# Reading a nanobody interface with a death-on-curing toxin

Our starting design is a nanobody facing a largely helical surface of a Phyllobacteriaceae death-on-curing family toxin, from a type II toxin-antitoxin system. All structures and binding effects here come from computation, not measurement.

Target: MAGAKEPNWVPSSAAIGISLESHRLFGGAPPDIADDNRLNAALFRPVNKWLYETPSPDLFDLAAAYCFGIATTHPFTDGNKRVAYLVAVSFLQRNGVTCAPDQRDIFTMIMGVADGSVDEKTLADWFRKNEKPSERR

Starting design: QVQLVESGGGLVQAGGSLRLSCAASGITFTLYIMGWYRQAPGKERELVAGIRYDGSKTYYADSVKGRFTISRDNAKNTVYLQMNSLKPEDTAVYYCAAFFGRSPDKDYWGQGTQVTVSS

Backbone model:
């Protein structure tokens, strides 16, 4: 596949669904959208990066953009860190990439994003090193 | 002063076509990614289409792929949205937006133009 292939993006309805499923699976307060403009901005961040950057960002760069955007702009009333991670791995899955880091490592990385100790590039490299090989695609 | 002025909206029957235009002034247009958003009453604003500053890449929401085409004319500082095979669910206020790389403090928005698609 030449470099012209557009990634399969995460639409707002999917991000909202992930937010609801996250609460069911991991507990916490029931989420709601805190700000529609922030949600749209967070979901546009990877699209904007893909449109703007040369050379083209890879899928892990774009997953990090999803995660960083949601974790730092807080489009939901609660669970933004957890949703940020889940949206990012959902994006990877939609594009044929399985990413399965250890759960404690996930917590450490996402807390680092939220407190500013982990930048977007570091987050992208972390997703990249946690790819699991696809066996039957 | 930055201005984004949309035009071309109106009332059209289902199956018809419209072409929206957005004329930009007060920015260095060739540095900006241009986009079209829409907002129907009672719904969240959604990104419909985006186009890279040099026109080499485009984005479309799944709901409009194959029906809408975004383009830009950098000589005229204008972005277009060709809307074909219109459906009543395309009824919305359509907004032009300009985005400067990763700098959200330089995002600009137009006032919007109404598109109404009747059955």
């Amino acid at each position: 596949m030449a470099g012209a292939k557009e990634p399969n993006w995460v639409p707002s309805s999917a991000a909202i669904g992930i937010s609801l499923e996250s609460h069911r699976l991991f507990g916490g307060a029931p989420p709601d959208i805190a700000d529609d403009n922030r949600l749209n901005a967070a979901l546009f961040r990877p699209v904007n990066k893909w449109l703007y950057e040369t050379p083209s960002p890879d899928l892990f760069d774009l997953a990090a953009a999803y995660c960083f955007g949601i974790a730092t702009t807080h489009p939901f009333t609660d669970g933004n860190k957890r949703v940020a991670y889940l949206v990012a791995v959902s994006f990877l899955q939609r594009n044929g990439v399985t990413c399965a880091p250890d759960q404690r490592d996930i917590f450490t990385m996402i807390m680092g994003v939220a407190d500013g100790s982990v930048d977007e590039k570091t987050l992208a490299d972390w997703f990249r090193k946690n790819e699991k090989p696809s066996e039957r695609r | 002063q930055v201005q984004l002025v949309e035009s071309g909206g109106g009332l059209v029957q289902a199956g018809g076509s419209l072409r929206l235009s957005c004329a930009a002034s007060g920015i260095t247009f060739t540095l900006y990614i241009m986009g079209w958003y829409r907002q129907a009453p009672g719904k969240e604003r959604e990104l419909v289409a985006g186009i890279r500053y040099d026109g080499s890449k485009t984005y479309y929401a799944d709901s409009v792929k194959g029906r809408f085409t975004i383009s830009r004319d950098n000589a005229k500082n204008t972005v277009y949205l060709q809307m074909n095979s219109l459906k009543p669910e395309d009824t919305a206020v359509y907004y032009c937006a300009a985005f400067f790389g990763r700098s959200p403090d330089k995002d600009y928005w137009g006032q919007g133009t109404q598109v109404t698609v009747s059955s």

Numbering is sequential along each chain, not by an antibody scheme. The binder's CDR1 and CDR2 gather around target Trp50, Leu51 and Tyr52. CDR3 reaches target Phe44, Asn48 and Glu53, while the framework meets target Ser12, Asp36, Asn40 and Phe44.

Each variant mutates the working design, meaning the best binder so far, and is compared with it.

## 1. I33F and Y59R

Do I33F and Y59R hurt binding? Prediction: yes, badly.

In the binder, CDR1 Ile33 rests against target Leu51 and Tyr52, and CDR2 Tyr59 against target Trp9 and Val47. The variant has no reliable placement. Added bulk or a charge on a hydrophobic patch could be responsible.

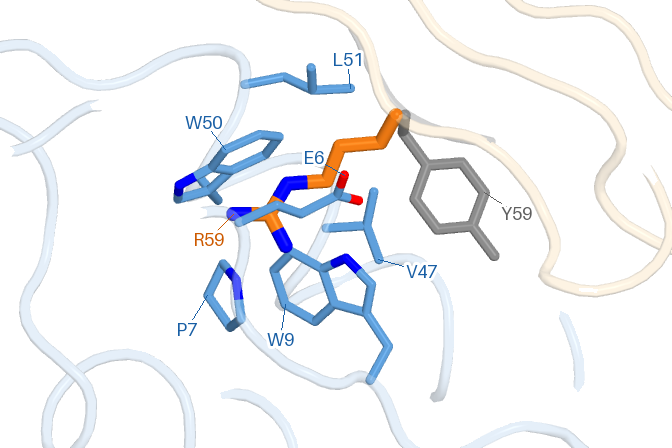
Y59R overlaid on the earlier pose near target Trp9 and Val47, with the old side chain gray, the new orange and target residues blue. In every panel, a dashed line is a polar contact in that particular model; the text goes by what most predictions agree on, which may be fewer bonds.

## 2. R52K

Does R52K strengthen, weaken or preserve binding? Prediction: it weakens it.

The binder's CDR2 Arg52 hydrogen-bonds to target Thr54 and the backbone of target Leu51 and Tyr52. Lysine keeps the charge, yet the pose becomes uncertain, suggesting that arginine's branched hydrogen-bond donors matter.

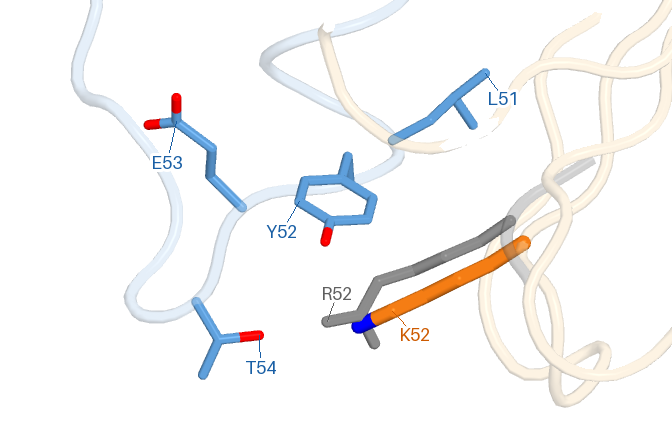
R52K beside target Leu51, Tyr52 and Thr54.

## 3. I33F and G50N

Would I33F with G50N damage the interface? Prediction: yes, binding likely suffers greatly.

The binder's CDR2 Gly50 only grazes target Leu51. Both mutations add bulk near that residue, and no clear pose emerges. Crowding is plausible, though I33F is never tested alone.

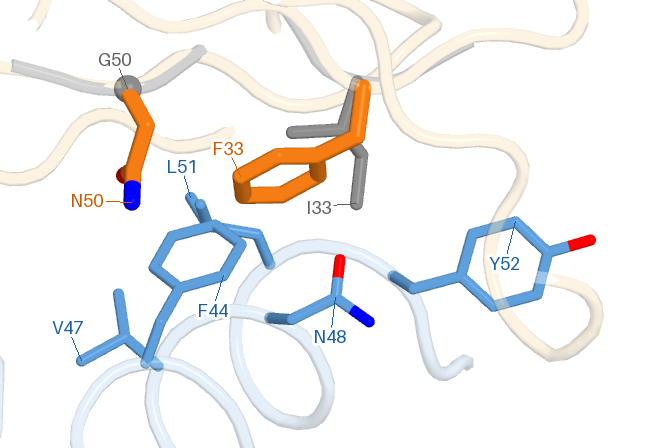
I33F and G50N overlaid on the earlier pose near target Leu51 and Tyr52.

## 4. R52M

Does R52M hurt binding? Prediction: yes, severely.

Methionine could still lie against target Leu51, but cannot donate arginine's hydrogen bonds. The pose is unresolved, so a long, greasy chain seems insufficient.

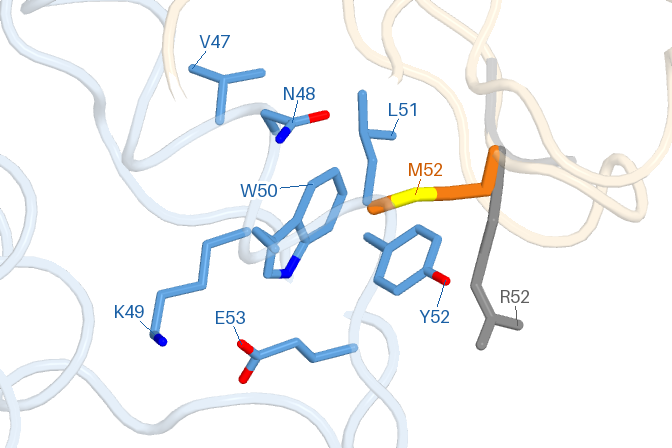
R52M overlaid on the earlier pose near target Leu51 and Tyr52.

## 5. I33T and G101L

What is your estimate for I33T with G101L? Prediction: much stronger binding.

The binder's Thr33 gives up isoleucine's contacts, meeting target Phe44 and hydrogen-bonding to target Asn48. In CDR3, Leu101 keeps glycine's backbone bond to that asparagine and adds contact with target Tyr52.

Framework Arg45 gains hydrogen bonds to target Ser12 and Asn37, while binder Lys57 loses one to target Ser56. We cannot divide the credit, and both mutations enter the working design.

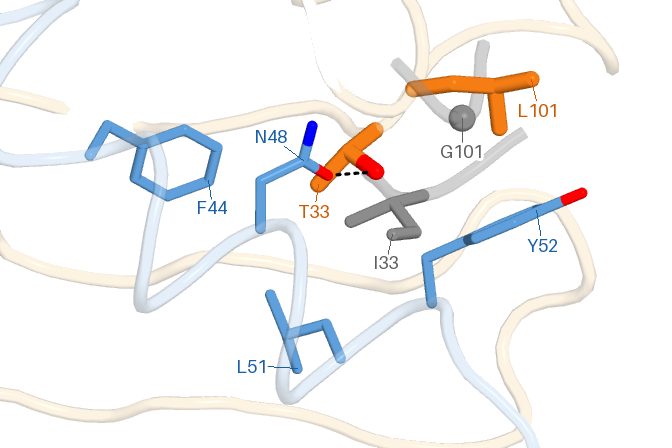
I33T and G101L among target Phe44, Asn48, Leu51 and Tyr52.

## 6. D107N

Does D107N damage the interface? Prediction: no, it likely benefits binding.

The binder's CDR3 Asp107 brushes target Asn37 and Ala41; asparagine brushes only the alanine, and binder Thr33 loses some packing with target Asn48. These contacts do not explain the gain, though shedding a charge may help. We carry D107N forward.

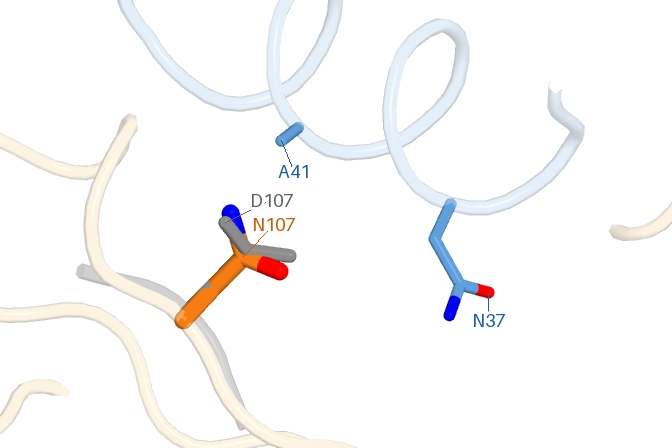
D107N near target Asn37 and Ala41.

## 7. I51V and R52H

Do I51V and R52H hurt binding? Prediction: yes, heavily.

Binder position 51 skims target Leu51 either way. His52 keeps the bond to that residue's backbone but loses the one to target Tyr52, which binder Tyr53 also stops touching. Histidine's shorter reach is the likelier cause.

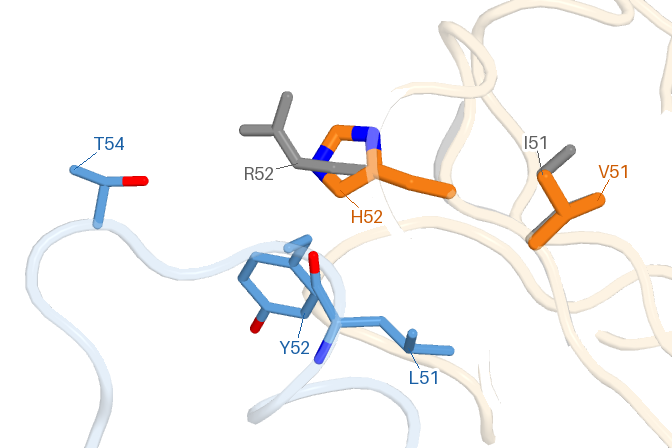
R52H and I51V near target Leu51, Tyr52 and Thr54.

## 8. L31D and T58S

Do L31D and T58S strengthen, weaken or preserve binding? Prediction: they roughly preserve it.

Binder position 31, in CDR1, has no lasting target contact as leucine or aspartate. Position 58, in CDR2, stays at the fringe of target Trp50 and Leu51. Neither mutation is kept.

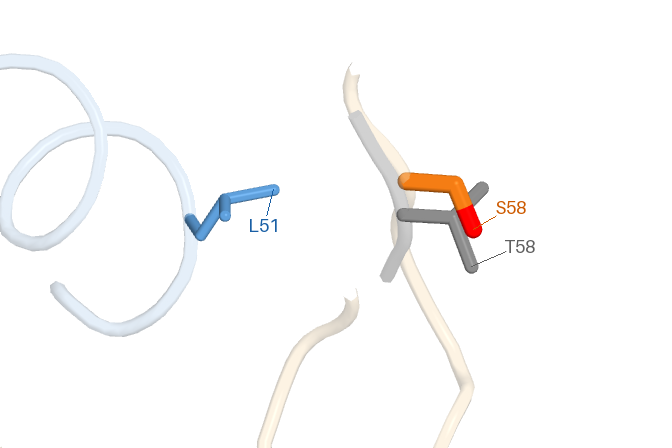
T58S near target Leu51.

## 9. R52I and Y53L

Would R52I with Y53L damage the interface? Prediction: yes, probably a great deal.

The binder gives up Arg52's hydrogen-bond donors and the Tyr53 ring that lies against target Tyr52. No dependable pose remains, consistent with the earlier arginine replacements, although Y53L may contribute.

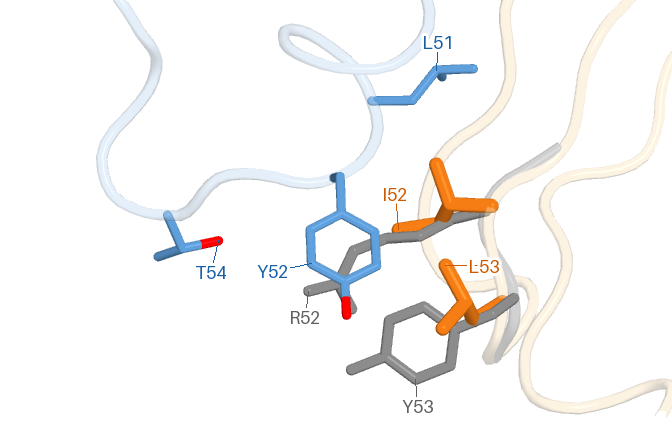
R52I and Y53L overlaid on the earlier pose near target Leu51, Tyr52 and Thr54.

## 10. T58S

Does T58S alone hurt binding? Prediction: no, it is essentially unchanged.

Like threonine, serine scarcely meets target Trp50 and Leu51, so the methyl group seems dispensable. Binder Leu101 loses contact with target Tyr52 at no evident cost. The working design stands.

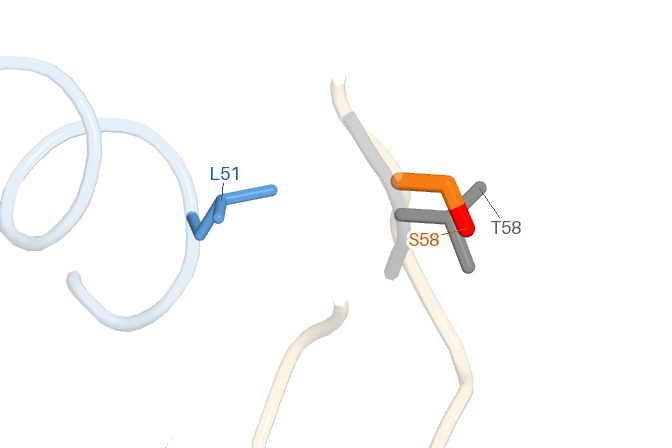
T58S beside target Leu51.

## 11. R102W

Which way does R102W move binding? Prediction: sharply downward.

The binder's CDR3 Arg102 leans on target Tyr52 and forms a salt bridge with target Glu53. Tryptophan cannot pair with that charge and, despite its size, hardly reaches the tyrosine.

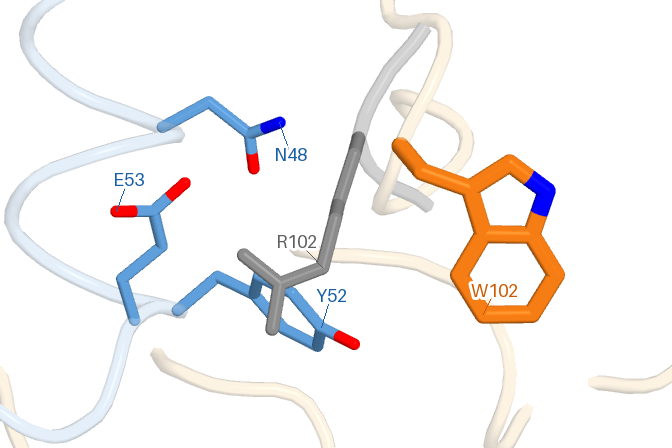
R102W near target Asn48, Tyr52 and Glu53.

## 12. F100D

Does F100D damage the interface? Prediction: yes, binding likely suffers.

The binder's CDR3 Phe100 has no persistent target contact, and aspartate only grazes target Asn48. Contacts leave this loss unexplained; the loop's shape may be involved.

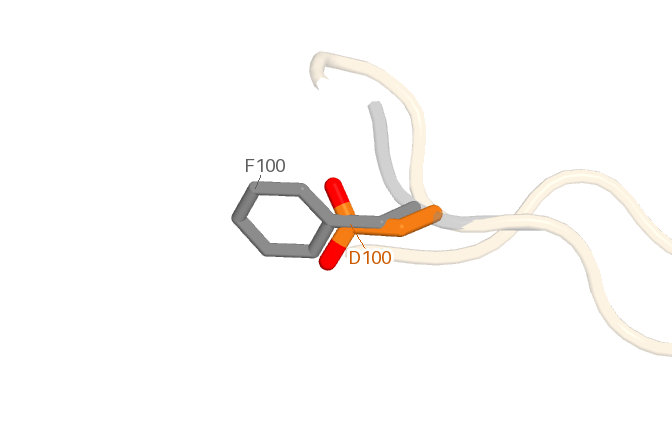
F100D, with no target residue close enough to draw.

## 13. L101M and R102T

Do L101M and R102T hurt binding? Prediction: yes, greatly.

The binder's Met101 keeps leucine's contacts with target Asn48 and Tyr52. Thr102 still touches that tyrosine but loses the salt bridge to target Glu53, the most visible suspect.

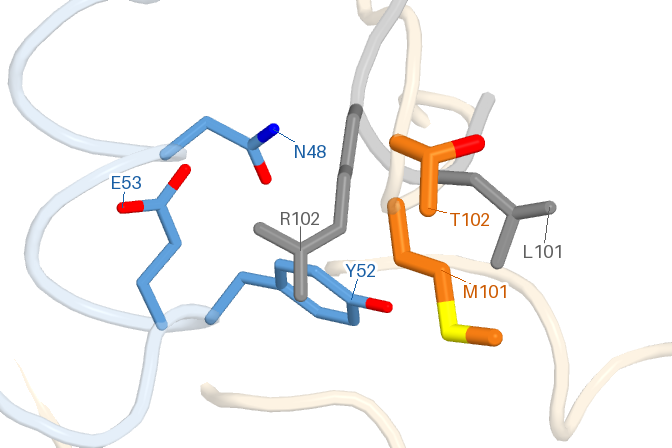
L101M and R102T near target Asn48, Tyr52 and Glu53.

## 14. P104L and N107I

What would you estimate for P104L with N107I? Prediction: much weaker binding.

In the binder's CDR3, Pro104 sits against target Arg45, and Asn107 lightly meets target Ala41. The variant finds no convincing pose. Losing proline's rigidity could unsettle the loop, but isoleucine may share the blame.

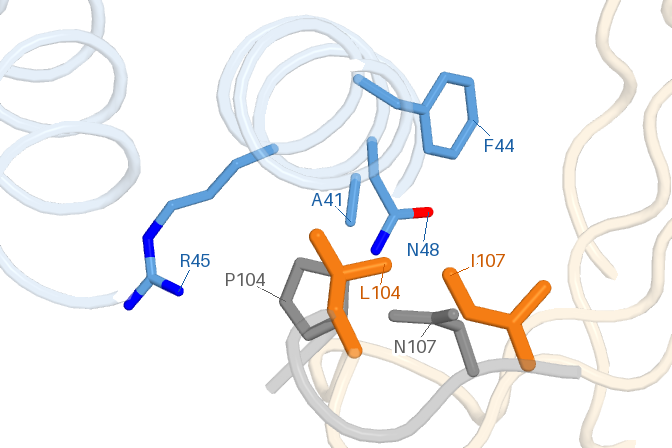
P104L and N107I near target Ala41, Phe44, Arg45 and Asn48.

## 15. R102T

Does R102T alone damage the interface? Prediction: yes, binding likely suffers.

Contact with target Tyr52 survives, while the bridge to target Glu53 disappears. The loss is smaller than in variant 13, suggesting that L101M adds a cost there despite its unchanged contacts.

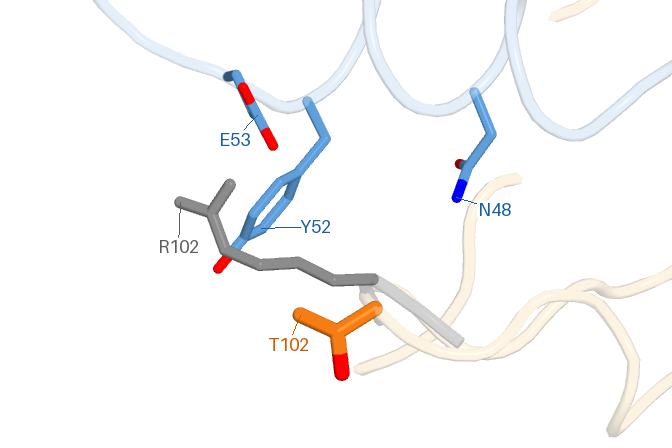
R102T near target Asn48, Tyr52 and Glu53.

## 16. F99W and R102Y

Do F99W and R102Y hurt binding? Prediction: yes, by a wide margin.

The binder's CDR3 Phe99 fits against target Ala41 and Phe44, where tryptophan may be too large. Tyr102 again removes the charge facing target Glu53. With the pose uncertain, we cannot separate the two.

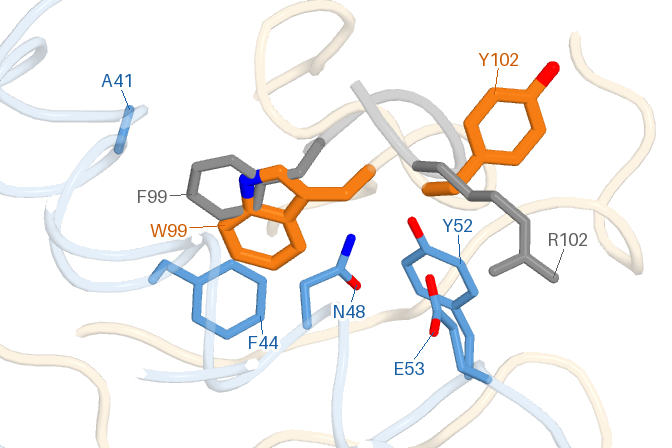
F99W and R102Y near target Ala41, Phe44, Tyr52 and Glu53.

## 17. I51Y and T58M

Do I51Y and T58M strengthen, weaken or preserve binding? Prediction: they weaken it markedly.

Both binder positions remain marginal to target Leu51, so contacts offer no explanation. The larger side chains might distort CDR2 itself.

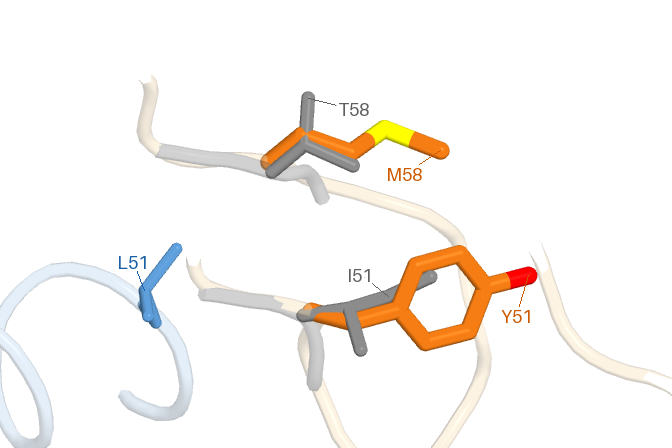
T58M and I51Y near target Leu51.

## 18. F100D and L101S

Would F100D with L101S damage the interface? Prediction: no, it likely benefits binding.

The binder's Ser101 keeps the backbone bond to target Asn48 and the contact with target Tyr52. Asp100 skims that asparagine, and binder Pro104 now rests against it too.

Since F100D alone is predicted to hurt, L101S appears to tip the balance, perhaps by letting the loop settle differently. Serine is untested without Asp100, and both are kept.

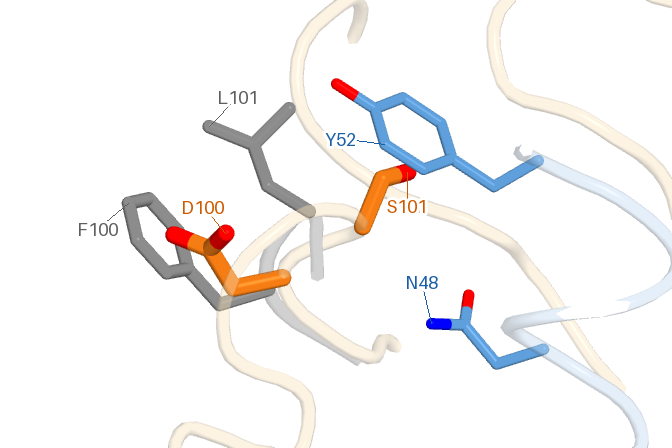
L101S and F100D near target Asn48 and Tyr52.

## What this target wants

Variant 18 is the best overall, with a confidently modelled interface and much stronger predicted binding than the start. Its net mutations are I33T, F100D, G101S and D107N.

Final design: QVQLVESGGGLVQAGGSLRLSCAASGITFTLYTMGWYRQAPGKERELVAGIRYDGSKTYYADSVKGRFTISRDNAKNTVYLQMNSLKPEDTAVYYCAAFDSRSPDKNYWGQGTQVTVSS

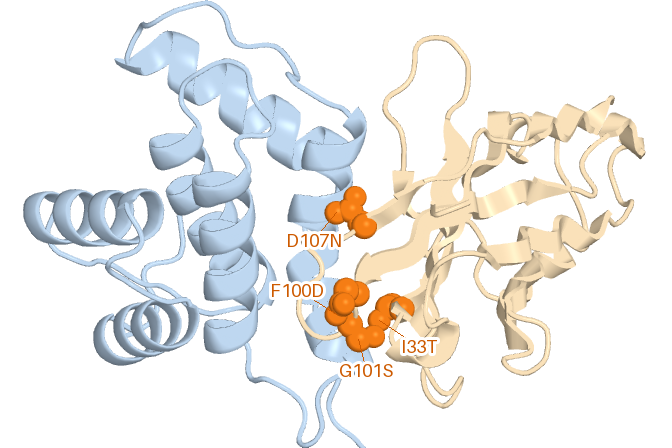
The final complex, with the target pale blue, the binder pale orange and side chains that differ from the start as orange spheres.

The predictions favor arginine at binder position 52, donating hydrogen bonds to the backbone of target Leu51 and Tyr52. They also favor arginine at 102, though its salt bridge to target Glu53 is absent from the final model, so charge pairing may be only part of the reason.

Around target Asn48, the favored binder offers small polar residues: Thr33 bonds through a contact isoleucine lacks, and Ser101 through its backbone, with Asp100 alongside. Neutral asparagine is preferred to aspartate at 107.

The binder's Phe99 and Leu47 cover target Phe44, Tyr53 meets target Tyr52, and Tyr59 covers target Trp9 and Val47. Binder Pro104 and Asp105 engage target Arg45, while framework Arg45 bonds to target Ser12 and Asn37. None is tested alone, so their individual importance is inferred.

The predictions discourage replacing Arg52 or Arg102, introducing Asp100 beside Leu101, and, more tentatively, adding bulk at binder positions 33, 50, 51, 58 or 99.